# A helical minibinder against GTP cyclohydrolase 1 feedback regulatory protein

Our target was a metazoan GTP cyclohydrolase 1 feedback regulatory protein: MPYILISTQIRLETGPTMVGDEYSDPSIMNYLGARKITVLGNNFSEYHVDEPPRLVLDKLDKIGYRVVSMTGVGQTLVWCLHKESSNTL

We started from this 94-residue minibinder: SNSARRERELARSMKEKGEEFARAFAERGDEDAKSNLRLVIHLLSLAARRFKRKRLLIDVAETIIRELRKREGDPEARRLLEEVRRIRERLRSQ

Predicted complex (target, then binder):
């Protein structure tokens, strides 16, 4: 997946940070140190890290991801990041 | 081009959210807005290393500074002002 979404959770600046879902690239989830959480009452799973969004953004920036959009839904901030394919090859 | 469009769109979002959160913190002491503002400022610092159109980011920084100055007596606001001013000066030197 060339794009990653991350979002704030409970304490906007302190984490945990949502970093993926069941379709996310497992190698990136492992790099971020994410743990898988199954949402109670359904089959949907999320990946969370117990780190501030600031640190997650730094980790992704280090491996070539760039923020391409930021949006807010209520008090939740969502960042969309993209890794340029030309930088990989 | 797509690169210029992406930079304008991201800068607009940072400016709009930065202004909203800075105003809420500066005028009402809104702690959730302060937290979100720190995240916008962090994104601004990351963008400052990559954007070609530095002027867009200087405009974002100046917007946040204008709002935070309303609360300049607050130590937290002063720390945020210092950080954003440092980013602005880095952008101007590039």
């Amino acid at each position: 997946m060339p794009y990653i979404l991350i979002s704030t959770q409970i304490r906007l600046e302190t984490g945990p940070t949502m970093v993926g879902d069941e379709y996310s690239d497992p190698s990136i989830m492992n790099y971020l140190g994410a743990r898988k959480i199954t949402v109670l009452g359904n089959n949907f799973s999320e990946y969370h890290v117990d780190e501030p969004p600031r640190l997650v953004l730094d980790k992704l920036d280090k491996i070539g991801y760039r923020v391409v959009s930021m949006t807010g839904v209520g008090q939740t901030l969502v960042w969309c990041l993209h890794k340029e394919s030309s930088n990989t090859l | 081009s797509n690169s210029a469009r992406r930079e304008r769109e991201l800068a607009r979002s940072m400016k709009e959210k930065g202004e909203e959160f800075a105003r809420a913190f500066a005028e009402r002491g809104d702690e959730d807005a302060k937290s979100n503002l720190r995240l916008v400022i962090h994104l601004l610092s990351l963008a400052a290393r990559r954007f070609k159109r530095k002027r867009l980011l200087i405009d974002v920084a100046e917007t946040i500074i204008r709002e935070l100055r309303k609360r300049e007596g607050d130590p937290e606001a002063r720390r945020l002002l210092e950080e954003v001013r440092r980013i602005r000066e880095r952008l101007r030197s590039q």

Let's look at the site. The target offered a strand running from Arg66 to Gly72, hydrophobic Leu77 and Trp79 nearby, a helix bearing Arg54, Asp58 and Asp61, and loops carrying Leu12, Glu13 and Gln75. The binder's first helix lay along the strand, while its second reached from the loops to the target's helix.

None of these binders was made or assayed, so every structure and binding effect is a prediction. Each round changed the baseline, meaning the best design up to that point.

## The binder's second helix

Round 1 combined Ser35Glu and Leu46Gly, and was predicted to diminish binding sharply. Ser35 had rested against the target's Glu13, while Leu46 grazed target Leu57, Asp58 and Asp61. The variant could not be placed reliably. Glutamate might have repelled Glu13, and glycine might have loosened the helix.

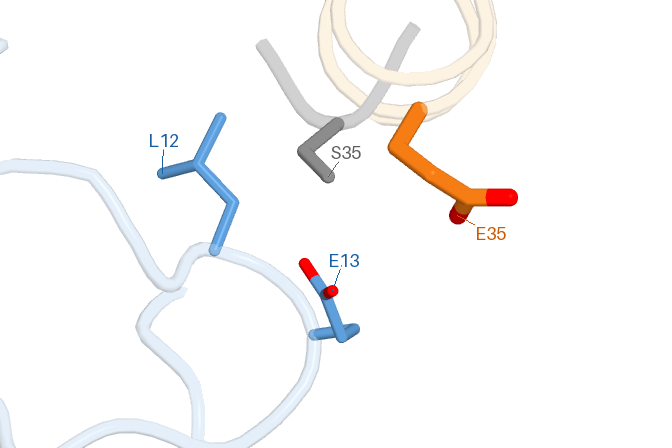
Ser35Glu is shown beside target Leu12 and Glu13, with the old side chain in gray, the new in orange and the target's residues in blue. These views use one predicted model apiece and draw its polar contacts as dashes; the description keeps to bonds found in a majority of the models.

Next came Leu39Tyr with Arg49His, again a large predicted loss of binding. Leu39 had nestled among target Glu13, Pro53, Leu77 and Trp79, and Arg49 had formed a salt bridge with target Asp61. No dependable complex emerged. Tyrosine may have crowded that hollow, and the shorter, mostly neutral histidine would hardly replace the salt bridge.

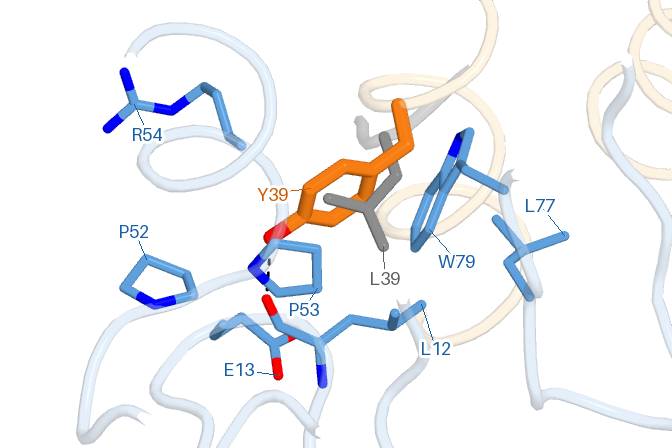
Leu39Tyr is shown among target residues including Glu13, Pro53, Leu77 and Trp79.

In round 3, Arg50Glu alone was predicted to diminish binding. Arg50 had paired with the target's Asp61 while lying against the like-charged target Arg66. The new arrangement was uncertain, but reversing the charge probably traded repulsion from Arg66 for repulsion from Asp61.

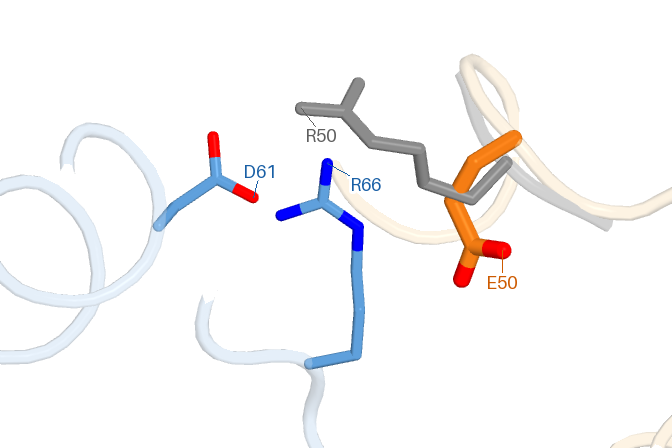
Arg50Glu is shown with target Asp61 and Arg66.

With Val40Phe and His42Tyr in round 4, predicted binding fell steeply. Val40 had touched target Met70. His42 had leaned on target Arg54, hydrogen-bonding to its backbone and to target Asp58. Either larger ring might have disturbed this fit, though the model gave no trustworthy position for the binder.

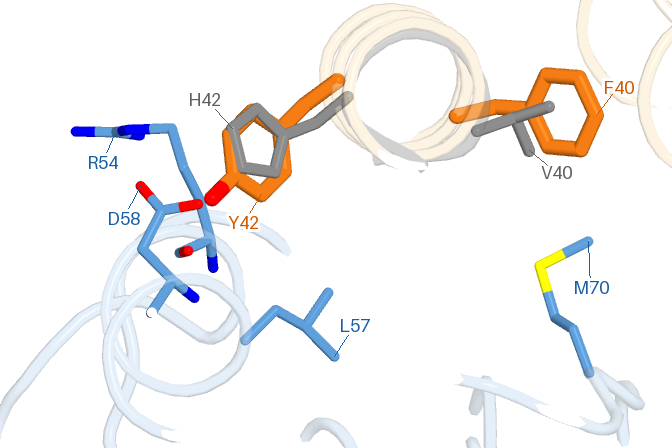
His42Tyr and Val40Phe are overlaid on the earlier design's pose, with target Arg54, Leu57, Asp58 and Met70.

## Along the target's strand and loops

Round 5 brought Leu10Met and Asn36Trp, which together were expected to diminish binding greatly. Leu10 had lain on target Val67 and Ser69, and Asn36 against target Leu12 and Leu77. The new contacts were unresolved. Tryptophan's bulk was one plausible culprit, methionine's flexibility another.

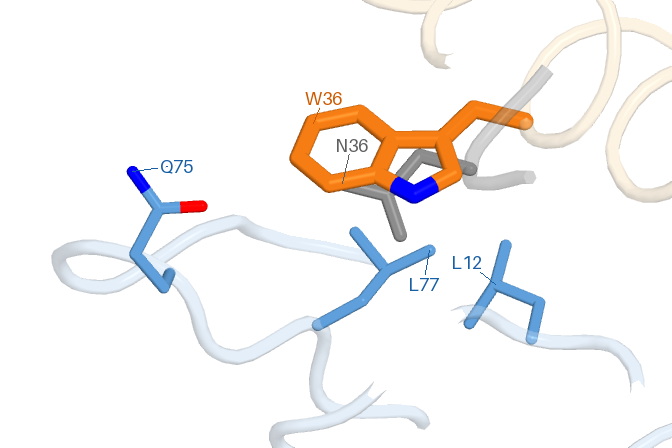
Asn36Trp is shown near target Leu12, Gln75 and Leu77.

Lys17Asn, on its own in round 6, diminished predicted binding. Lysine has a long hydrocarbon stem, and Lys17 had been resting on the target's Met70. Short, polar asparagine presumably covered that methionine less well, although we had no firm structure to check.

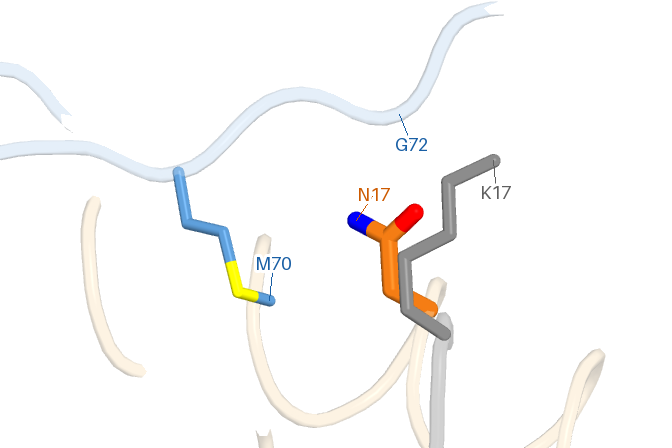
Lys17Asn is shown with target Met70 and Gly72.

Round 7 paired Lys17Met with Asp32Asn, and this too was predicted to diminish binding. The original residues had touched target Met70 and Gln75, respectively, and their replacements gave no convincing pose. Methionine would seem a reasonable neighbor for Met70, so the old contacts left this loss unexplained.

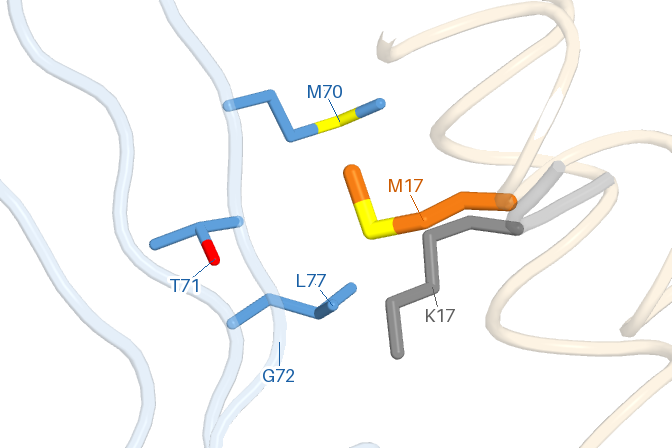
Lys17Met is shown beside target Met70, Thr71, Gly72 and Leu77.

For Met14Trp with Leu43His, round 8, the prediction was a severe drop in binding. Met14 had only brushed target Met70, whereas Leu43 had sat against both Val67 and Met70 of the target. The complex became ill-defined, perhaps because polar histidine faced a greasy patch, or because tryptophan lacked room.

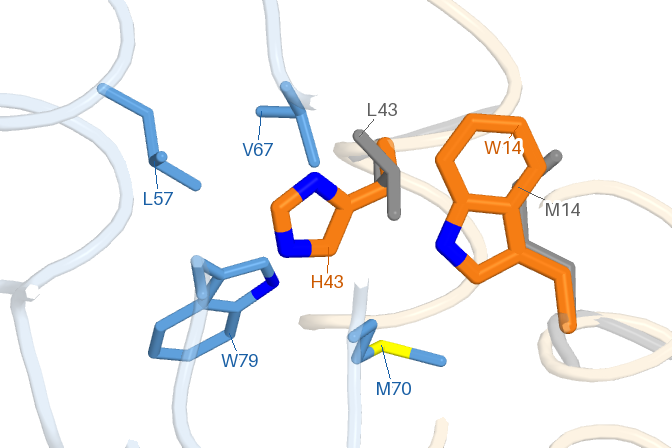
Leu43His and Met14Trp are laid onto the earlier design's pose, with target Leu57, Val67, Met70 and Trp79.

Round 9 made just Val40Ala, yet it was predicted to diminish binding drastically. Valine had pressed on target Met70, and with alanine the binder's placement became doubtful. Trimming those methyl groups probably left a gap in the hydrophobic packing.

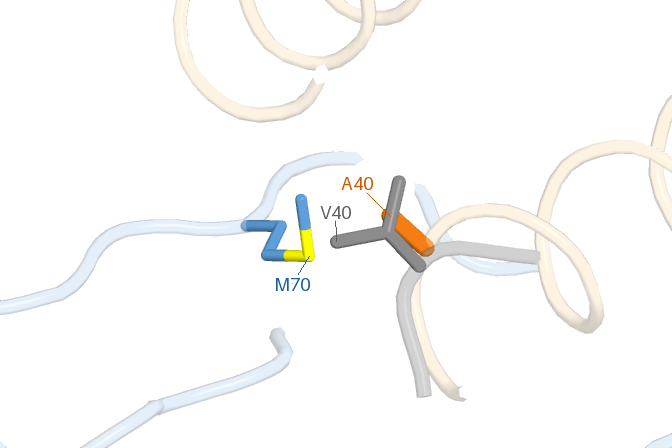
Val40Ala is shown against target Met70.

Leu43Met, in round 10, also diminished computed binding. It kept a hydrophobic side chain where leucine had met target Val67 and Met70, but yielded no reliable model. Since both replacements at this position fared poorly, leucine's branched shape may have mattered as well as its greasiness.

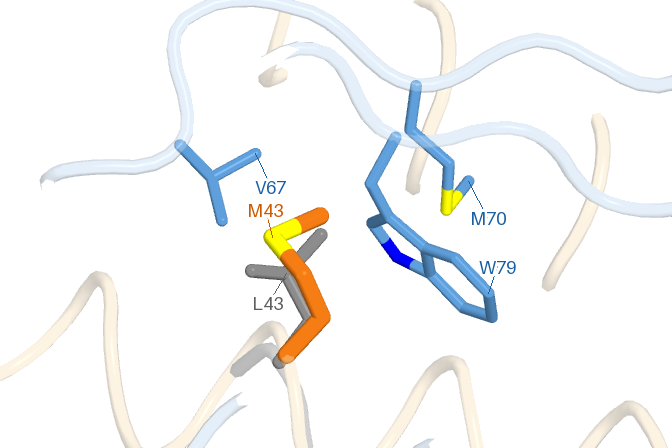
Leu43Met is shown with target Val67, Met70 and Trp79.

Round 11 joined Leu10Tyr to Lys17Asn, for a heavy predicted loss of binding. The earlier contacts, Leu10 with target Val67 and Ser69 and Lys17 with target Met70, had no clear successors. Asn17 alone had cost less, suggesting that tyrosine added to the damage, possibly by crowding the strand.

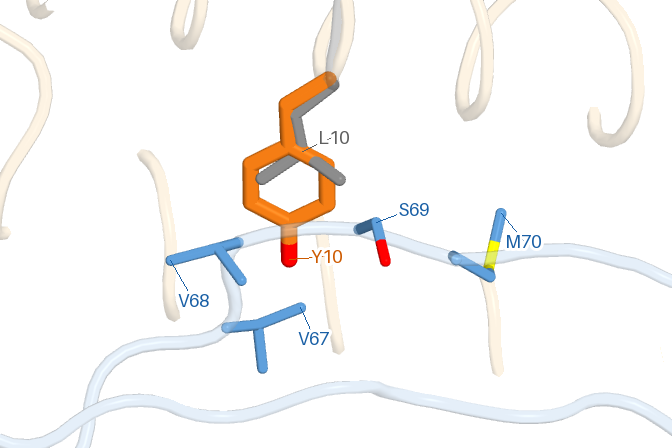
Leu10Tyr is superposed on the earlier design's pose, along target Val67, Val68, Ser69 and Met70.

## The two ends of the strand

In round 12, Lys17Tyr and Arg50His together were predicted to boost binding, and both entered the baseline. Where lysine had touched only target Met70, Tyr17 spread over Met70, Thr71 and Gly72 and hydrogen-bonded to the Gly72 backbone. Glycine has no side chain, which likely let the ring come close.

At the other end, His50 exchanged the salt bridge with target Asp61 for a hydrogen bond and stayed against target Arg66, now without the like-charge pairing. Binder Leu46 also settled onto Asp61. Either change, or both, could have supplied the gain.

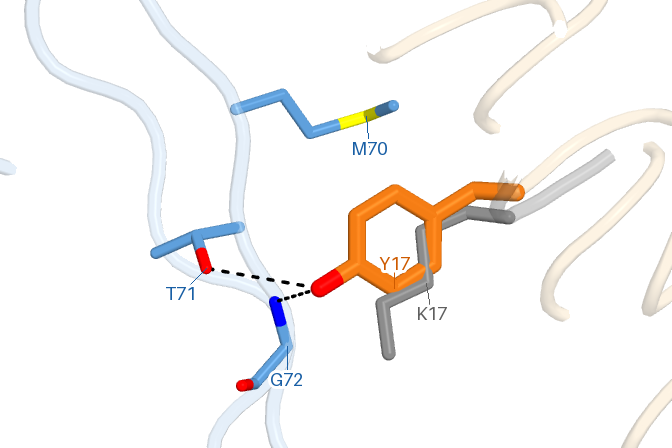
Lys17Tyr is shown over target Met70, Thr71 and Gly72.

Round 13, His50Tyr, was predicted to diminish binding relative to this new baseline. Tyrosine kept the contact with target Arg66, but hydrogen-bonded to the backbone of target Val67 instead of to Asp61. Along with the glutamate result, this suggested that position 50 did best when partnering Asp61.

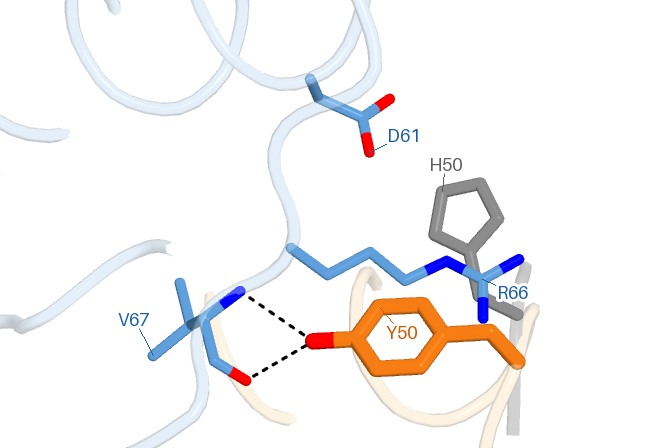
His50Tyr is shown with target Asp61, Arg66 and Val67.

Phe21Tyr, in round 14, boosted predicted binding and was carried forward. Both rings lay against target Leu77, and the added hydroxyl showed no hydrogen bond to the target. Binder Leu39 picked up a contact with target Glu13, but the contacts did not clearly account for the gain.

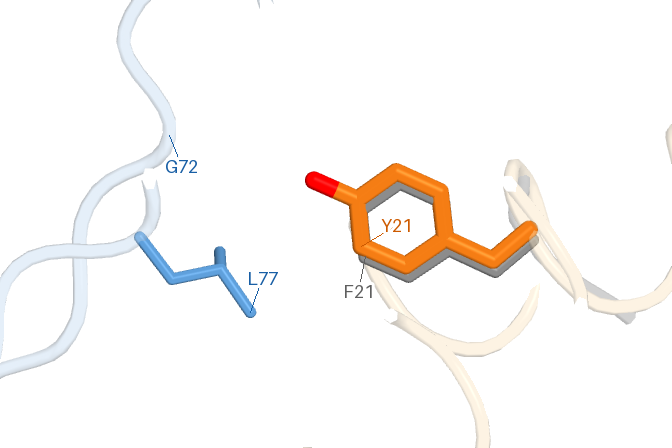
Phe21Tyr is shown near target Gly72 and Leu77.

## Around the target's Leu77 and the edges of the site

Round 15 introduced Asn36Thr, which was expected to diminish binding substantially. Asparagine had rested on target Leu77, but threonine scarcely reached it. Binder Tyr21 and Leu39 lost Leu77 too, and Leu39 left target Glu13 while gaining target Arg54. Binder Leu10 gained target Val68. The short, branched side chain apparently shifted the packing well beyond its own position.

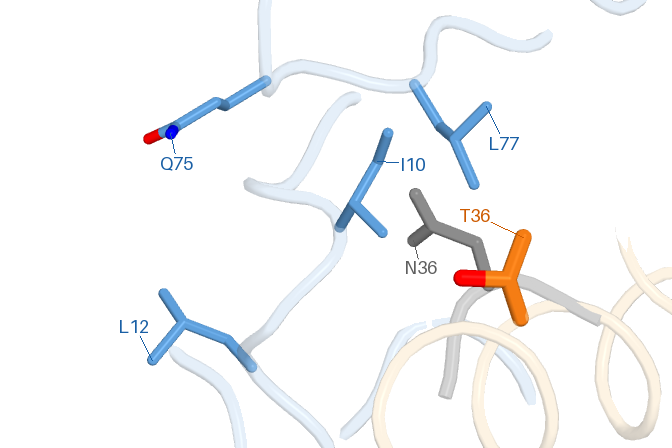
Asn36Thr is shown among target Ile10, Leu12, Gln75 and Leu77.

Arg6Asn with Met14Gly, round 16, brought a steep fall in predicted binding. Arg6 had made a hydrogen bond to target Tyr3 and a salt bridge to target Glu84, whereas asparagine merely touched target Val68. Position 14 remained marginal to target Met70, though glycine may have destabilized the helix. Binder Tyr17 gained a hydrogen bond to target Thr71, while Leu39 and His50 lost packing against target Glu13 and Asp61, respectively.

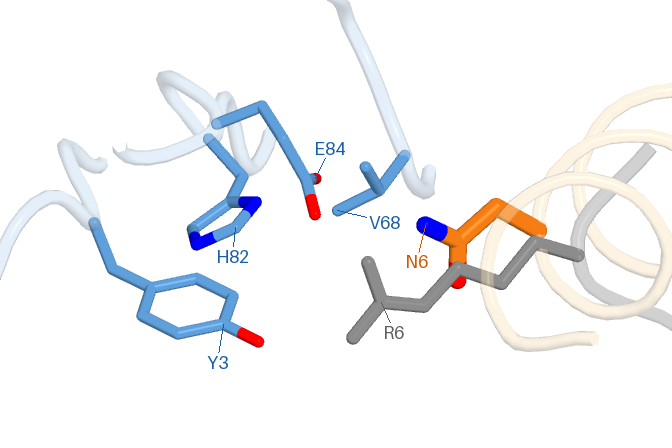
Arg6Asn is shown with target Tyr3, Val68, His82 and Glu84.

Round 17 combined the reversion Tyr17Lys with Ser35Asp, and was predicted to diminish binding sharply. Lysine kept target Met70 but gave up Thr71 and Gly72. Ser35 had hydrogen-bonded to target Glu13, and aspartate put a negative charge beside it instead. Binder Leu39 also lost Glu13, and His42 lost its bond to the target's Arg54 backbone. Both changes plausibly hurt.

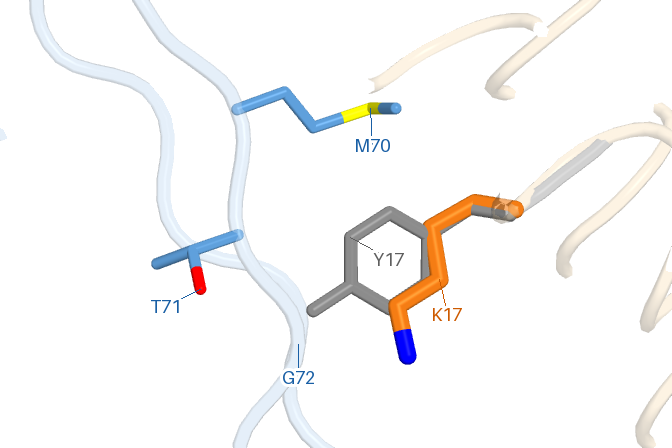
Tyr17Lys is shown beside target Met70, Thr71 and Gly72.

In round 18, Asp32His and Asn36Gln were predicted to boost binding, and the pair joined the baseline. Asp32 had by then been touching target Leu12. Histidine kept that contact, added target Gln75 and hydrogen-bonded to its backbone. Position 36 moved from target Leu77 to Leu12, and binder Leu39 let go of target Glu13. A fuller grip on the loops may explain the gain, though neither change was tried alone.

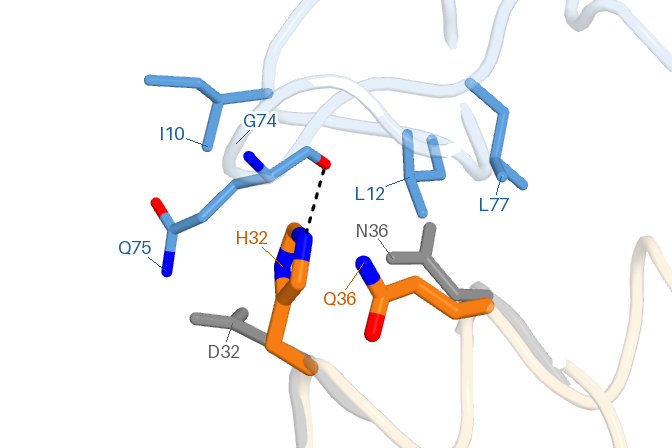
Asp32His and Asn36Gln are shown with target Ile10, Leu12, Gly74, Gln75 and Leu77.

## What this target asked of a binder

That design was the best overall, with a confidently modelled interface and far stronger predicted binding than the start. It carried Lys17Tyr, Phe21Tyr, Asp32His, Asn36Gln and Arg50His.

Its sequence was: SNSARRERELARSMKEYGEEYARAFAERGDEHAKSQLRLVIHLLSLAARHFKRKRLLIDVAETIIRELRKREGDPEARRLLEEVRRIRERLRSQ

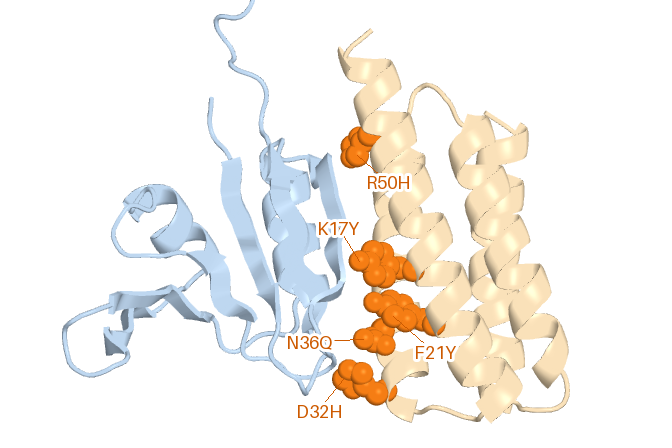
The whole final complex is shown with the target in pale blue, the binder in pale orange and the side chains that differ from the start as orange spheres.

So what should you take away? The predictions favored a closely fitted aliphatic center: binder Leu10, Val40 and Leu43 on the target's strand around Val67 and Met70, and Leu39 by target Pro53, Leu77 and Trp79. Around it, the best design placed tyrosines at 17 and 21, over target Gly72 and Leu77, and the polar His32 and Gln36 against the target's loops.

The charged edges were best served by complementary partners. Binder Arg6 bonded to target Tyr3, Ser35 and Arg38 met target Glu13, and His42 engaged target Arg54 and Asp58. Arg49 and His50 addressed target Asp61, with histidine suiting the spot beside target Arg66.

The clearest things to avoid, from single changes, were alanine at binder position 40, threonine at 36, methionine at 43, asparagine at 17, and glutamate or tyrosine at 50. With less certainty, because the changes came in pairs, the predictions also disfavored acids at 35, glycine within the helices and bulky rings in the aliphatic center.